Researcher: Which surface of the target, the peptide chaperone PqqD, does this nanobody cover?

Modeller: A largely hydrophobic patch on its helices, edged with charged residues, plus a neighbouring strand and loops. All structures and binding effects here come from computational prediction, not laboratory testing.

Researcher: The target sequence is MTAQAPIGSDSKPRLPRGVRLKYDETRGEWLLLAPERVIKLDSIAVEILKRCDGNAGFDAIVDDLVAQFSAERGRVETDVRALLGELAAKRMVDL

The starting nanobody is QVQLQESGGGLVQPGGSLRLSCAASGTRSLFTSMGWYRQAPGKERELVASIFGTVFTFYAESVEGRFTISRDNVKNTLYLQMNSLKPEDTAMYYCRDDEYESWGQGTQVTVSS

Backbone model:
């Protein structure tokens, strides 16, 4: 068995049941809502999480963000992996 | 809580360069951006540049192509490289952490012939 990064290329990230994105019109900010916590999100984090629909694979998500932001793929992959890893550790993303 | 400390400001001639640093102490999440703002006398504080992660950057139109924001996650430090400086860049520059809505004390940049 080969040791792998926590997020494989065929992983299909999604928001678990009870976790959703919400724009707070009063404060003008995005939130990630879960039963036990609320996390303030930057708009870029929202762009990443909108693509976590349980259908797109990890590499496809990264490729799409690279295209949208015209950014270096290795750095985009690193940033996305770090974000999703932290959220998965908080059980706010299923990988 | 995060504490922010800016440095690197100073007096420079038009066309010159400066590099600002913002040292952050404390624990930060990966869910929000950091940014550089500036305030000239008599004006509102305005966004200059922001960064999410290490690669997702945004710039005010007035500085695009001249300024570069970057971040060293190991040192927990935010940078602003300012090239081709103009007198209108004269302002107090502030570092901001969007998660805690924290500001540094500011560092003065003065561009004068």
């Amino acid at each position: 068995m080969t040791a792998q990064a926590p997020i494989g290329s065929d992983s299909k990230p999604r928001l678990p049941r009870g976790v959703r994105l919400k724009y707070d019109e009063t404060r003008g900010e995005w939130l990630l809502l879960a039963p036990e916590r609320v996390i303030k999100l930057d708009s870029i984090a929202v762009e990443i999480l909108k693509r976590c629909d349980g259908n797109a694979g990890f590499d496809a998500i990264v490729d799409d963000l690279v295209a949208q932001f015209s950014a270096e793929r290795g750095r985009v992959e690193t940033d996305v992996r770090a974000l999703l890893g932290e959220l998965a550790a908080k059980r706010m993303v299923d990988l | 809580q995060v504490q922010l400390q800016e440095s690197g400001g100073g007096l420079v001639q038009p066309g010159g360069s400066l590099r600002l640093s913002c040292a952050a102490s404390g624990t930060r999440s990966l869910f929000t951006s950091m940014g550089w703002y500036r305030q000239a006398p008599g004006k509102e504080r305005e966004l200059v540049a922001s960064i999410f992660g290490t690669v997702f950057t945004f710039y005010a139109e007035s500085v695009e192509g001249r300024f570069t924001i970057s971040r060293d996650n190991v040192k927990n430090t935010l940078y602003l490289q300012m090239n081709s400086l103009k007198p209108e860049d004269t302002a107090m520059y502030y570092c901001r952490d969007d998660e805690y809505e924290s500001w540094g004390q500011g560092t003065q940049v003065t561009v004068s012939s």

Numbering runs sequentially along each chain, without an antibody scheme. In the binder's CDR2, Val55 rests against target Arg75 and Val76, its backbone hydrogen-bonding to Asp79. Binder Phe56 contacts target Ile44, Phe69, Val76 and Asp79. Does V55M/F56V gain or lose predicted affinity?

Modeller: It loses a great deal, and no reliable complex emerges. Valine may underfill the ring's space, or methionine may crowd the helix.

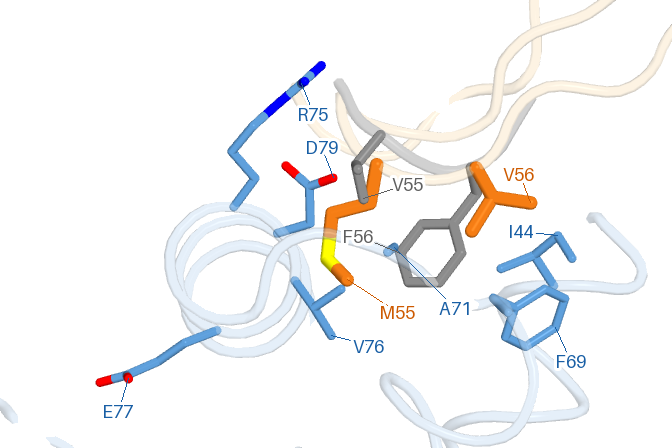
V55M/F56V overlaid on the parent complex near target Ile44, Phe69, Arg75 and Val76, with old side chains gray, new ones orange and target residues blue. Only one of the repeated predictions is pictured each time, with dashes for its possible hydrogen bonds; only those that persist from model to model count as bonds in the text.

Researcher: V55A alone shortens that valine beside target Arg75 and Val76. Is it beneficial, detrimental or neutral?

Modeller: Beneficial, as predicted, so this candidate becomes the parent. Alanine keeps both contacts and the backbone bond to target Asp79. The contacts don't explain the gain, though a smaller side chain may fit more comfortably.

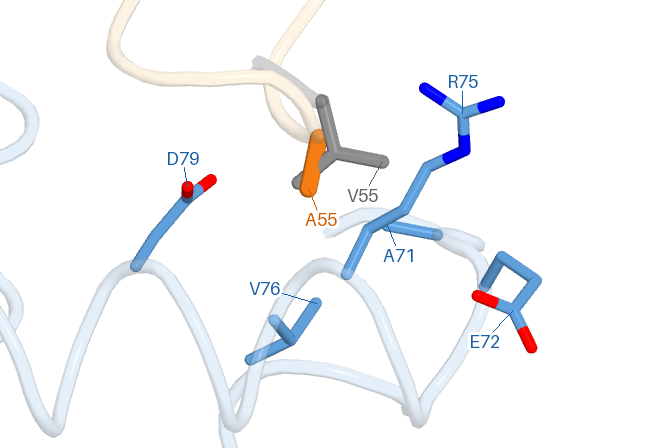
V55A beside target Arg75, Val76 and Asp79.

Researcher: Binder Phe52, also in CDR2, lies against target Asp42, Ile44 and Ala45, while Phe56 meets Ile44 and Phe69. Is F52V/F56Y a gain, a loss or neutral?

Modeller: A large predicted loss, with no dependable binding arrangement. Removing one ring could leave a gap, and adding a hydroxyl to the other could bury a polar group.

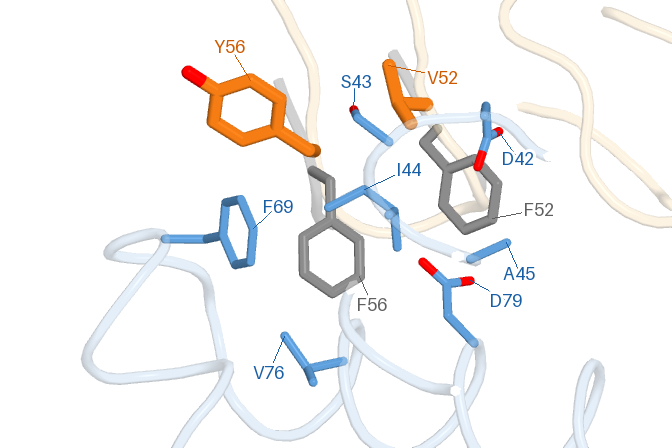
F52V/F56Y near target Asp42, Ile44, Ala45 and Phe69.

Researcher: In CDR1, binder Phe31 touches target Ile39, Leu41, Leu83, Glu86, Leu87 and Lys90, and forms a backbone-to-backbone hydrogen bond with Asp42. Might F31D make a weaker binder?

Modeller: Yes, far weaker in the prediction, which cannot place it reliably. Aspartate probably suffers from losing the ring and bringing charge into a greasy pocket.

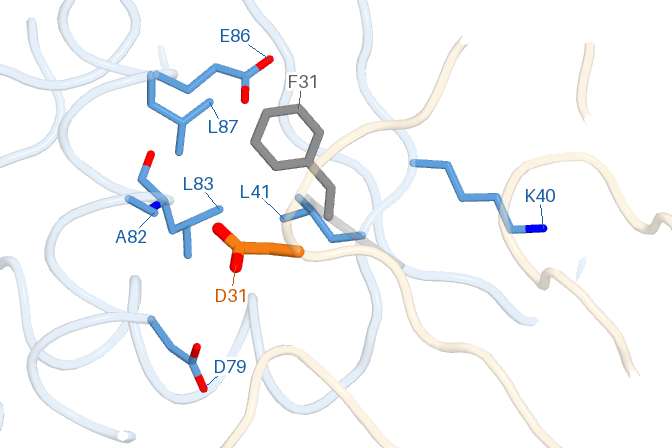
F31D overlaid on the parent complex near target Leu41, Leu83, Glu86 and Leu87.

Researcher: Binder Ser33, in CDR1, hydrogen-bonds to target Asp42, which Phe52 also touches. Does S33A/F52L make binding less effective?

Modeller: Yes, much less effective as modelled, with no trustworthy complex. Alanine lacks the hydroxyl and leucine the flat ring; either could matter.

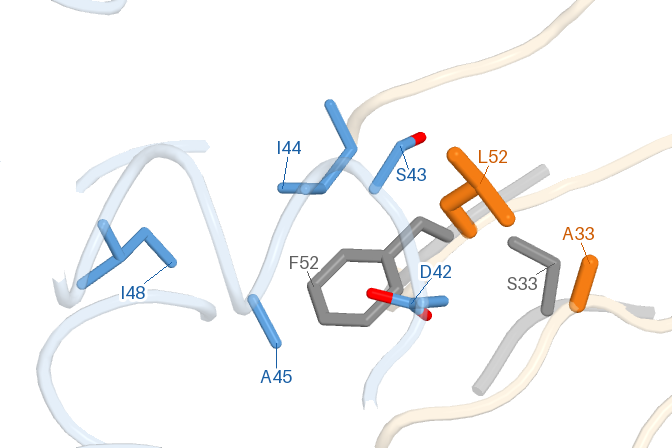
S33A/F52L near target Asp42, Ile44 and Ala45.

Researcher: S33V/F56W changes that same partner of target Asp42, plus the ring against Ile44 and Phe69. Is binding worse or better?

Modeller: Predicted to be much worse, and its placement is uncertain. Valine's side chain cannot hydrogen-bond and tryptophan may be too bulky, but their effects are inseparable here.

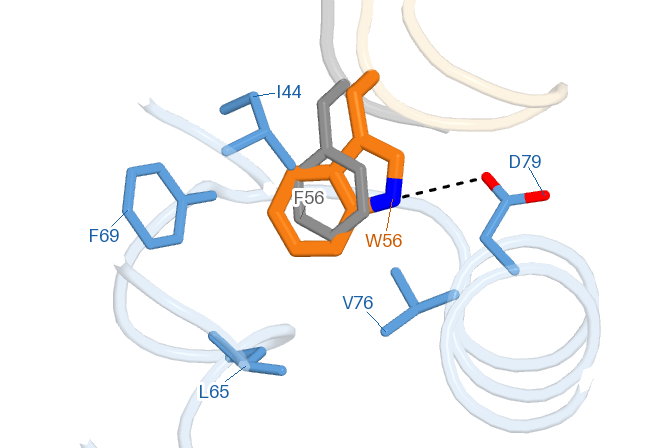
F56W from this candidate, near target Ile44, Phe69 and Val76.

Researcher: F31A puts a methyl where the ring meets target Leu41, Leu83 and Leu87. Does affinity rise or fall?

Modeller: Computed affinity falls sharply, and no convincing complex forms. Since alanine is uncharged, this suggests that the pocket needs filling.

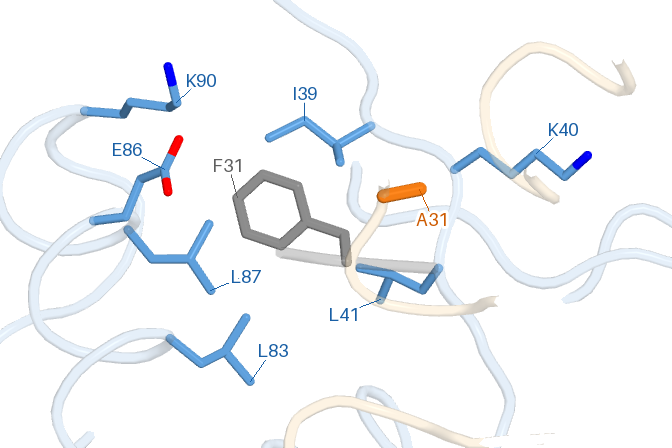
F31A overlaid on the parent complex near target Ile39, Leu41, Leu83 and Leu87.

Researcher: F52M places a flexible chain where the ring covers target Asp42, Ile44 and Ala45. Beneficial, detrimental or neutral?

Modeller: Strongly detrimental in the prediction, without a settled arrangement. Hydrophobicity alone seems insufficient; the ring's shape probably matters.

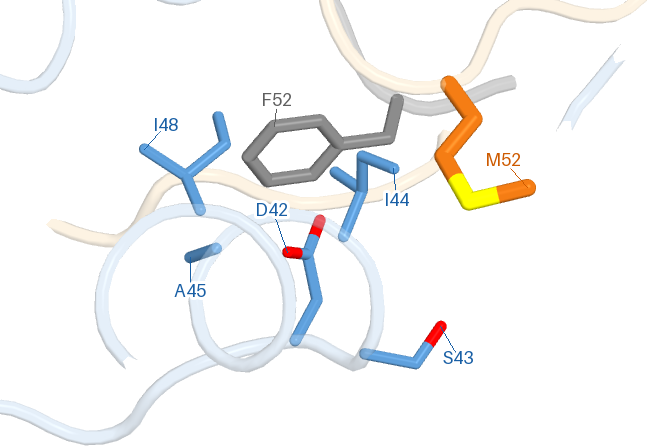
F52M near target Asp42, Ile44 and Ala45.

Researcher: The parent's Ala55 sits against target Arg75 and Val76, its backbone bonded to Asp79. Would you label A55S a gain, a loss or neutral?

Modeller: A large predicted loss. Serine keeps those contacts and adds a hydrogen bond to target Asp79, but binder Phe56 loses its contact with that aspartate. The new bond may shift the loop, or fail to repay the cost of taking a hydroxyl out of water.

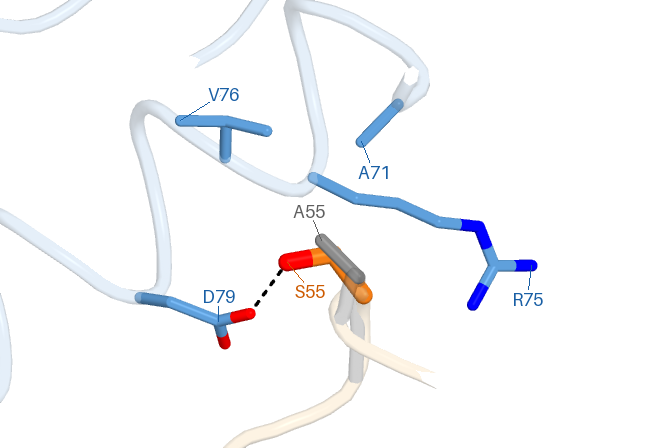
A55S beside target Arg75, Val76 and Asp79.

Researcher: F31H/F52H replaces the rings in the target's Leu83 pocket and over its Ile44 and Ala45. Is this a weaker binder?

Modeller: Yes, it is expected to be far weaker. Binder His31 keeps the backbone bond to target Asp42 but lies against only Ile39 and Leu83. Binder His52 hydrogen-bonds to Asp42 and touches Ile44, losing Ala45, while binder Leu30 leaves target Ala82. Smaller, polar rings probably cover these surfaces poorly, though neither can be singled out.

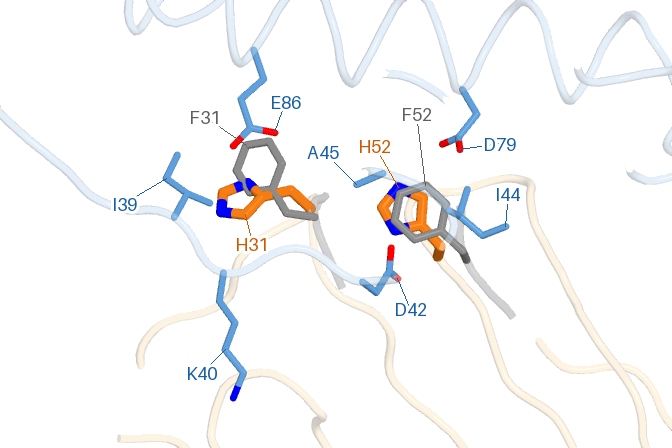
F31H/F52H near target Ile39, Asp42, Ile44 and Ala45.

Researcher: Does F56N, replacing the ring against target Ile44, Phe69, Val76 and Asp79, make the binder less effective?

Modeller: Yes, much less effective by prediction, with no credible complex. A short, polar amide probably cannot cover that hydrophobic cluster.

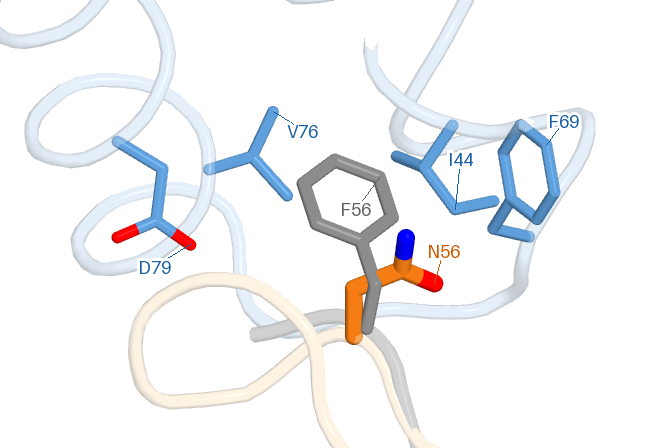
F56N overlaid on the parent complex near target Ile44, Phe69 and Val76.

Researcher: F52R puts a positive charge where the ring touches target Asp42, Ile44 and Ala45. Worse or better?

Modeller: Modelled binding is far worse. Arginine forms a salt bridge with target Asp42 and keeps Ile44, but loses Ala45. Binder Phe31 trades target Ile39 and Leu41 for Asp79, and binder Leu30 loses its packing against target Glu86. The charge pair apparently cannot replace the ring's fit.

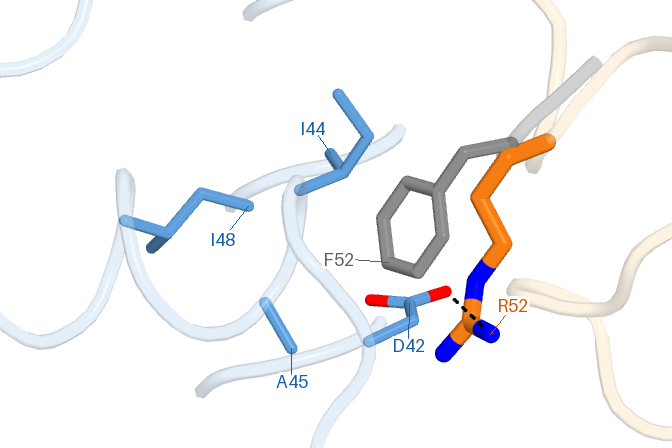
F52R near target Asp42, Ile44 and Ala45.

Researcher: In CDR2, binder Gly53 only grazes target Asp79, while Thr54 hydrogen-bonds to it through both backbone and side chain. Does G53S/T54N gain or lose affinity?

Modeller: It loses heavily in the prediction, and its position is unresolved. Serine may strain a turn that suits glycine, or asparagine may miss threonine's bonding geometry.

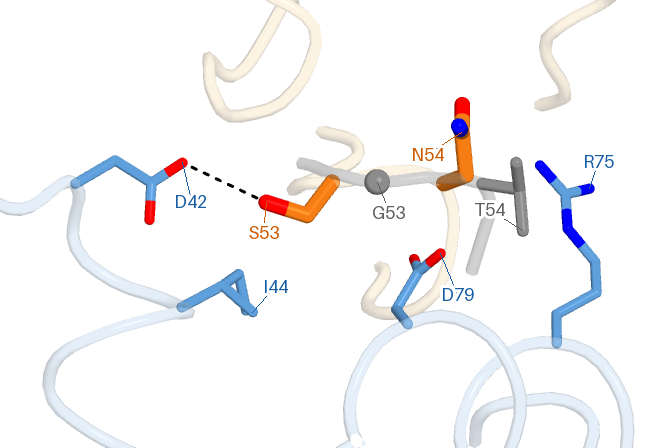
G53S/T54N near target Arg75 and Asp79.

Researcher: What about F52L alone, at the ring over target Asp42, Ile44 and Ala45: beneficial, detrimental or neutral?

Modeller: Highly detrimental as computed, again without a reliable complex. The loss therefore needs no help from S33A. Branched leucine, like methionine, seems a poor substitute for a flat ring.

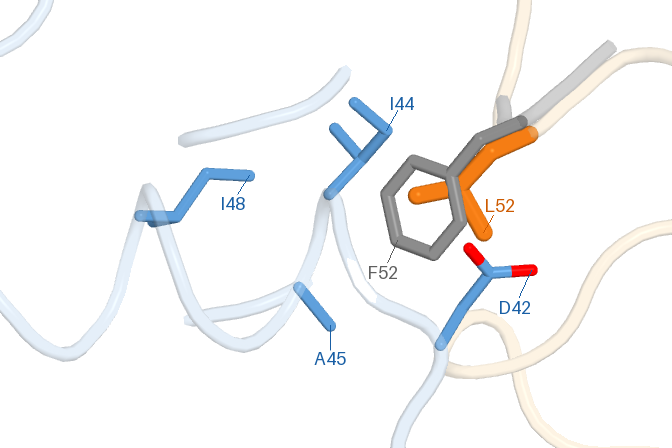
F52L near target Asp42, Ile44 and Ala45.

Researcher: Binder Thr54 bonds to target Asp79, and binder Phe58, in CDR2, rests on target Ile44 and Phe69. Is T54R/F58M a gain, a loss or neutral?

Modeller: A large predicted loss, with no clear way of docking. Arginine replaces a bonding hydroxyl and brings positive charge near target Arg75, while methionine removes aromatic packing. Either might be responsible.

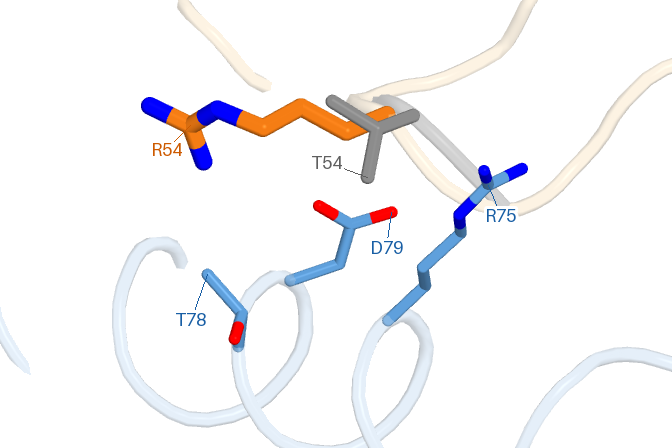
T54R from this candidate, near target Arg75 and Asp79.

Researcher: Binder Arg28, in CDR1, has no persistent target contact, and Glu99, in CDR3, just brushes target Lys40. Does R28I/E99Y make a weaker binder?

Modeller: No, a stronger one in the prediction, and both mutations are kept. Binder Ile28 still has no lasting contact, but Tyr99 lies against target Lys40 and hydrogen-bonds to it through the backbone. Binder Thr32 gains target Leu41 and Asp42, and Ser33 adds a backbone bond to Asp42. Tyrosine against lysine's hydrocarbon stem plausibly helps, though neither mutation appears alone.

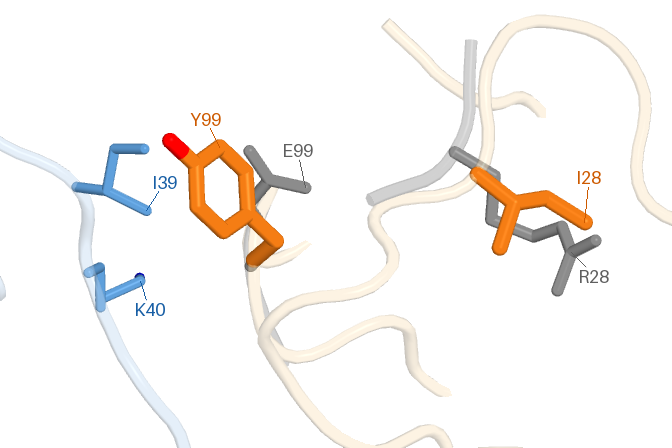
R28I/E99Y, with target Ile39 and Lys40.

Researcher: Which design is best overall?

Modeller: The one carrying R28I/V55A/E99Y, predicted to bind far better than the start, with a confidently modelled interface.

Its sequence is QVQLQESGGGLVQPGGSLRLSCAASGTISLFTSMGWYRQAPGKERELVASIFGTAFTFYAESVEGRFTISRDNVKNTLYLQMNSLKPEDTAMYYCRDDYYESWGQGTQVTVSS

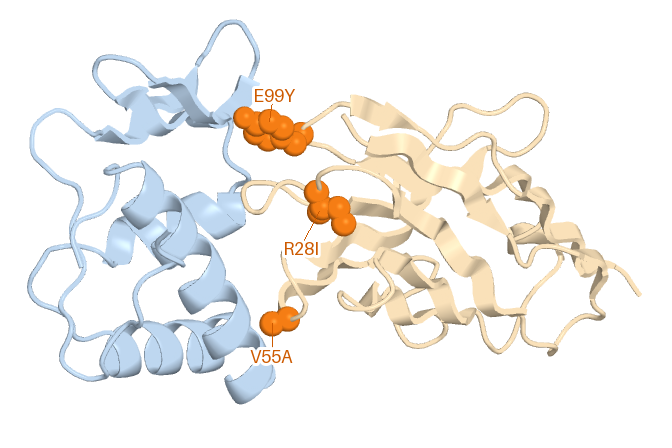
The final complex, with the target pale blue, the binder pale orange and mutated side chains as orange spheres.

Researcher: What does this target want from a binder?

Modeller: The predictions favor phenylalanine at binder position 31, in the target's Leu41, Leu83 and Leu87 pocket; at 52, over Ile44 and Ala45; and at 56, against Ile44, Phe69 and Val76. At 55 they prefer small, nonpolar alanine.

Around that core, binder Ser33 and Thr54 offer hydroxyls to target Asp42 and Asp79, and binder Phe58 adds aromatic packing, although these three change only in pairs. Target Lys40 takes backbone bonds from binder Asp98 and Tyr99 and a salt bridge from Glu101; the tyrosine is favored at least alongside Ile28.

The predictions argue against shrinking the core rings, swapping them for aliphatic chains, or trading hydrophobic fit for an extra hydrogen bond or salt bridge.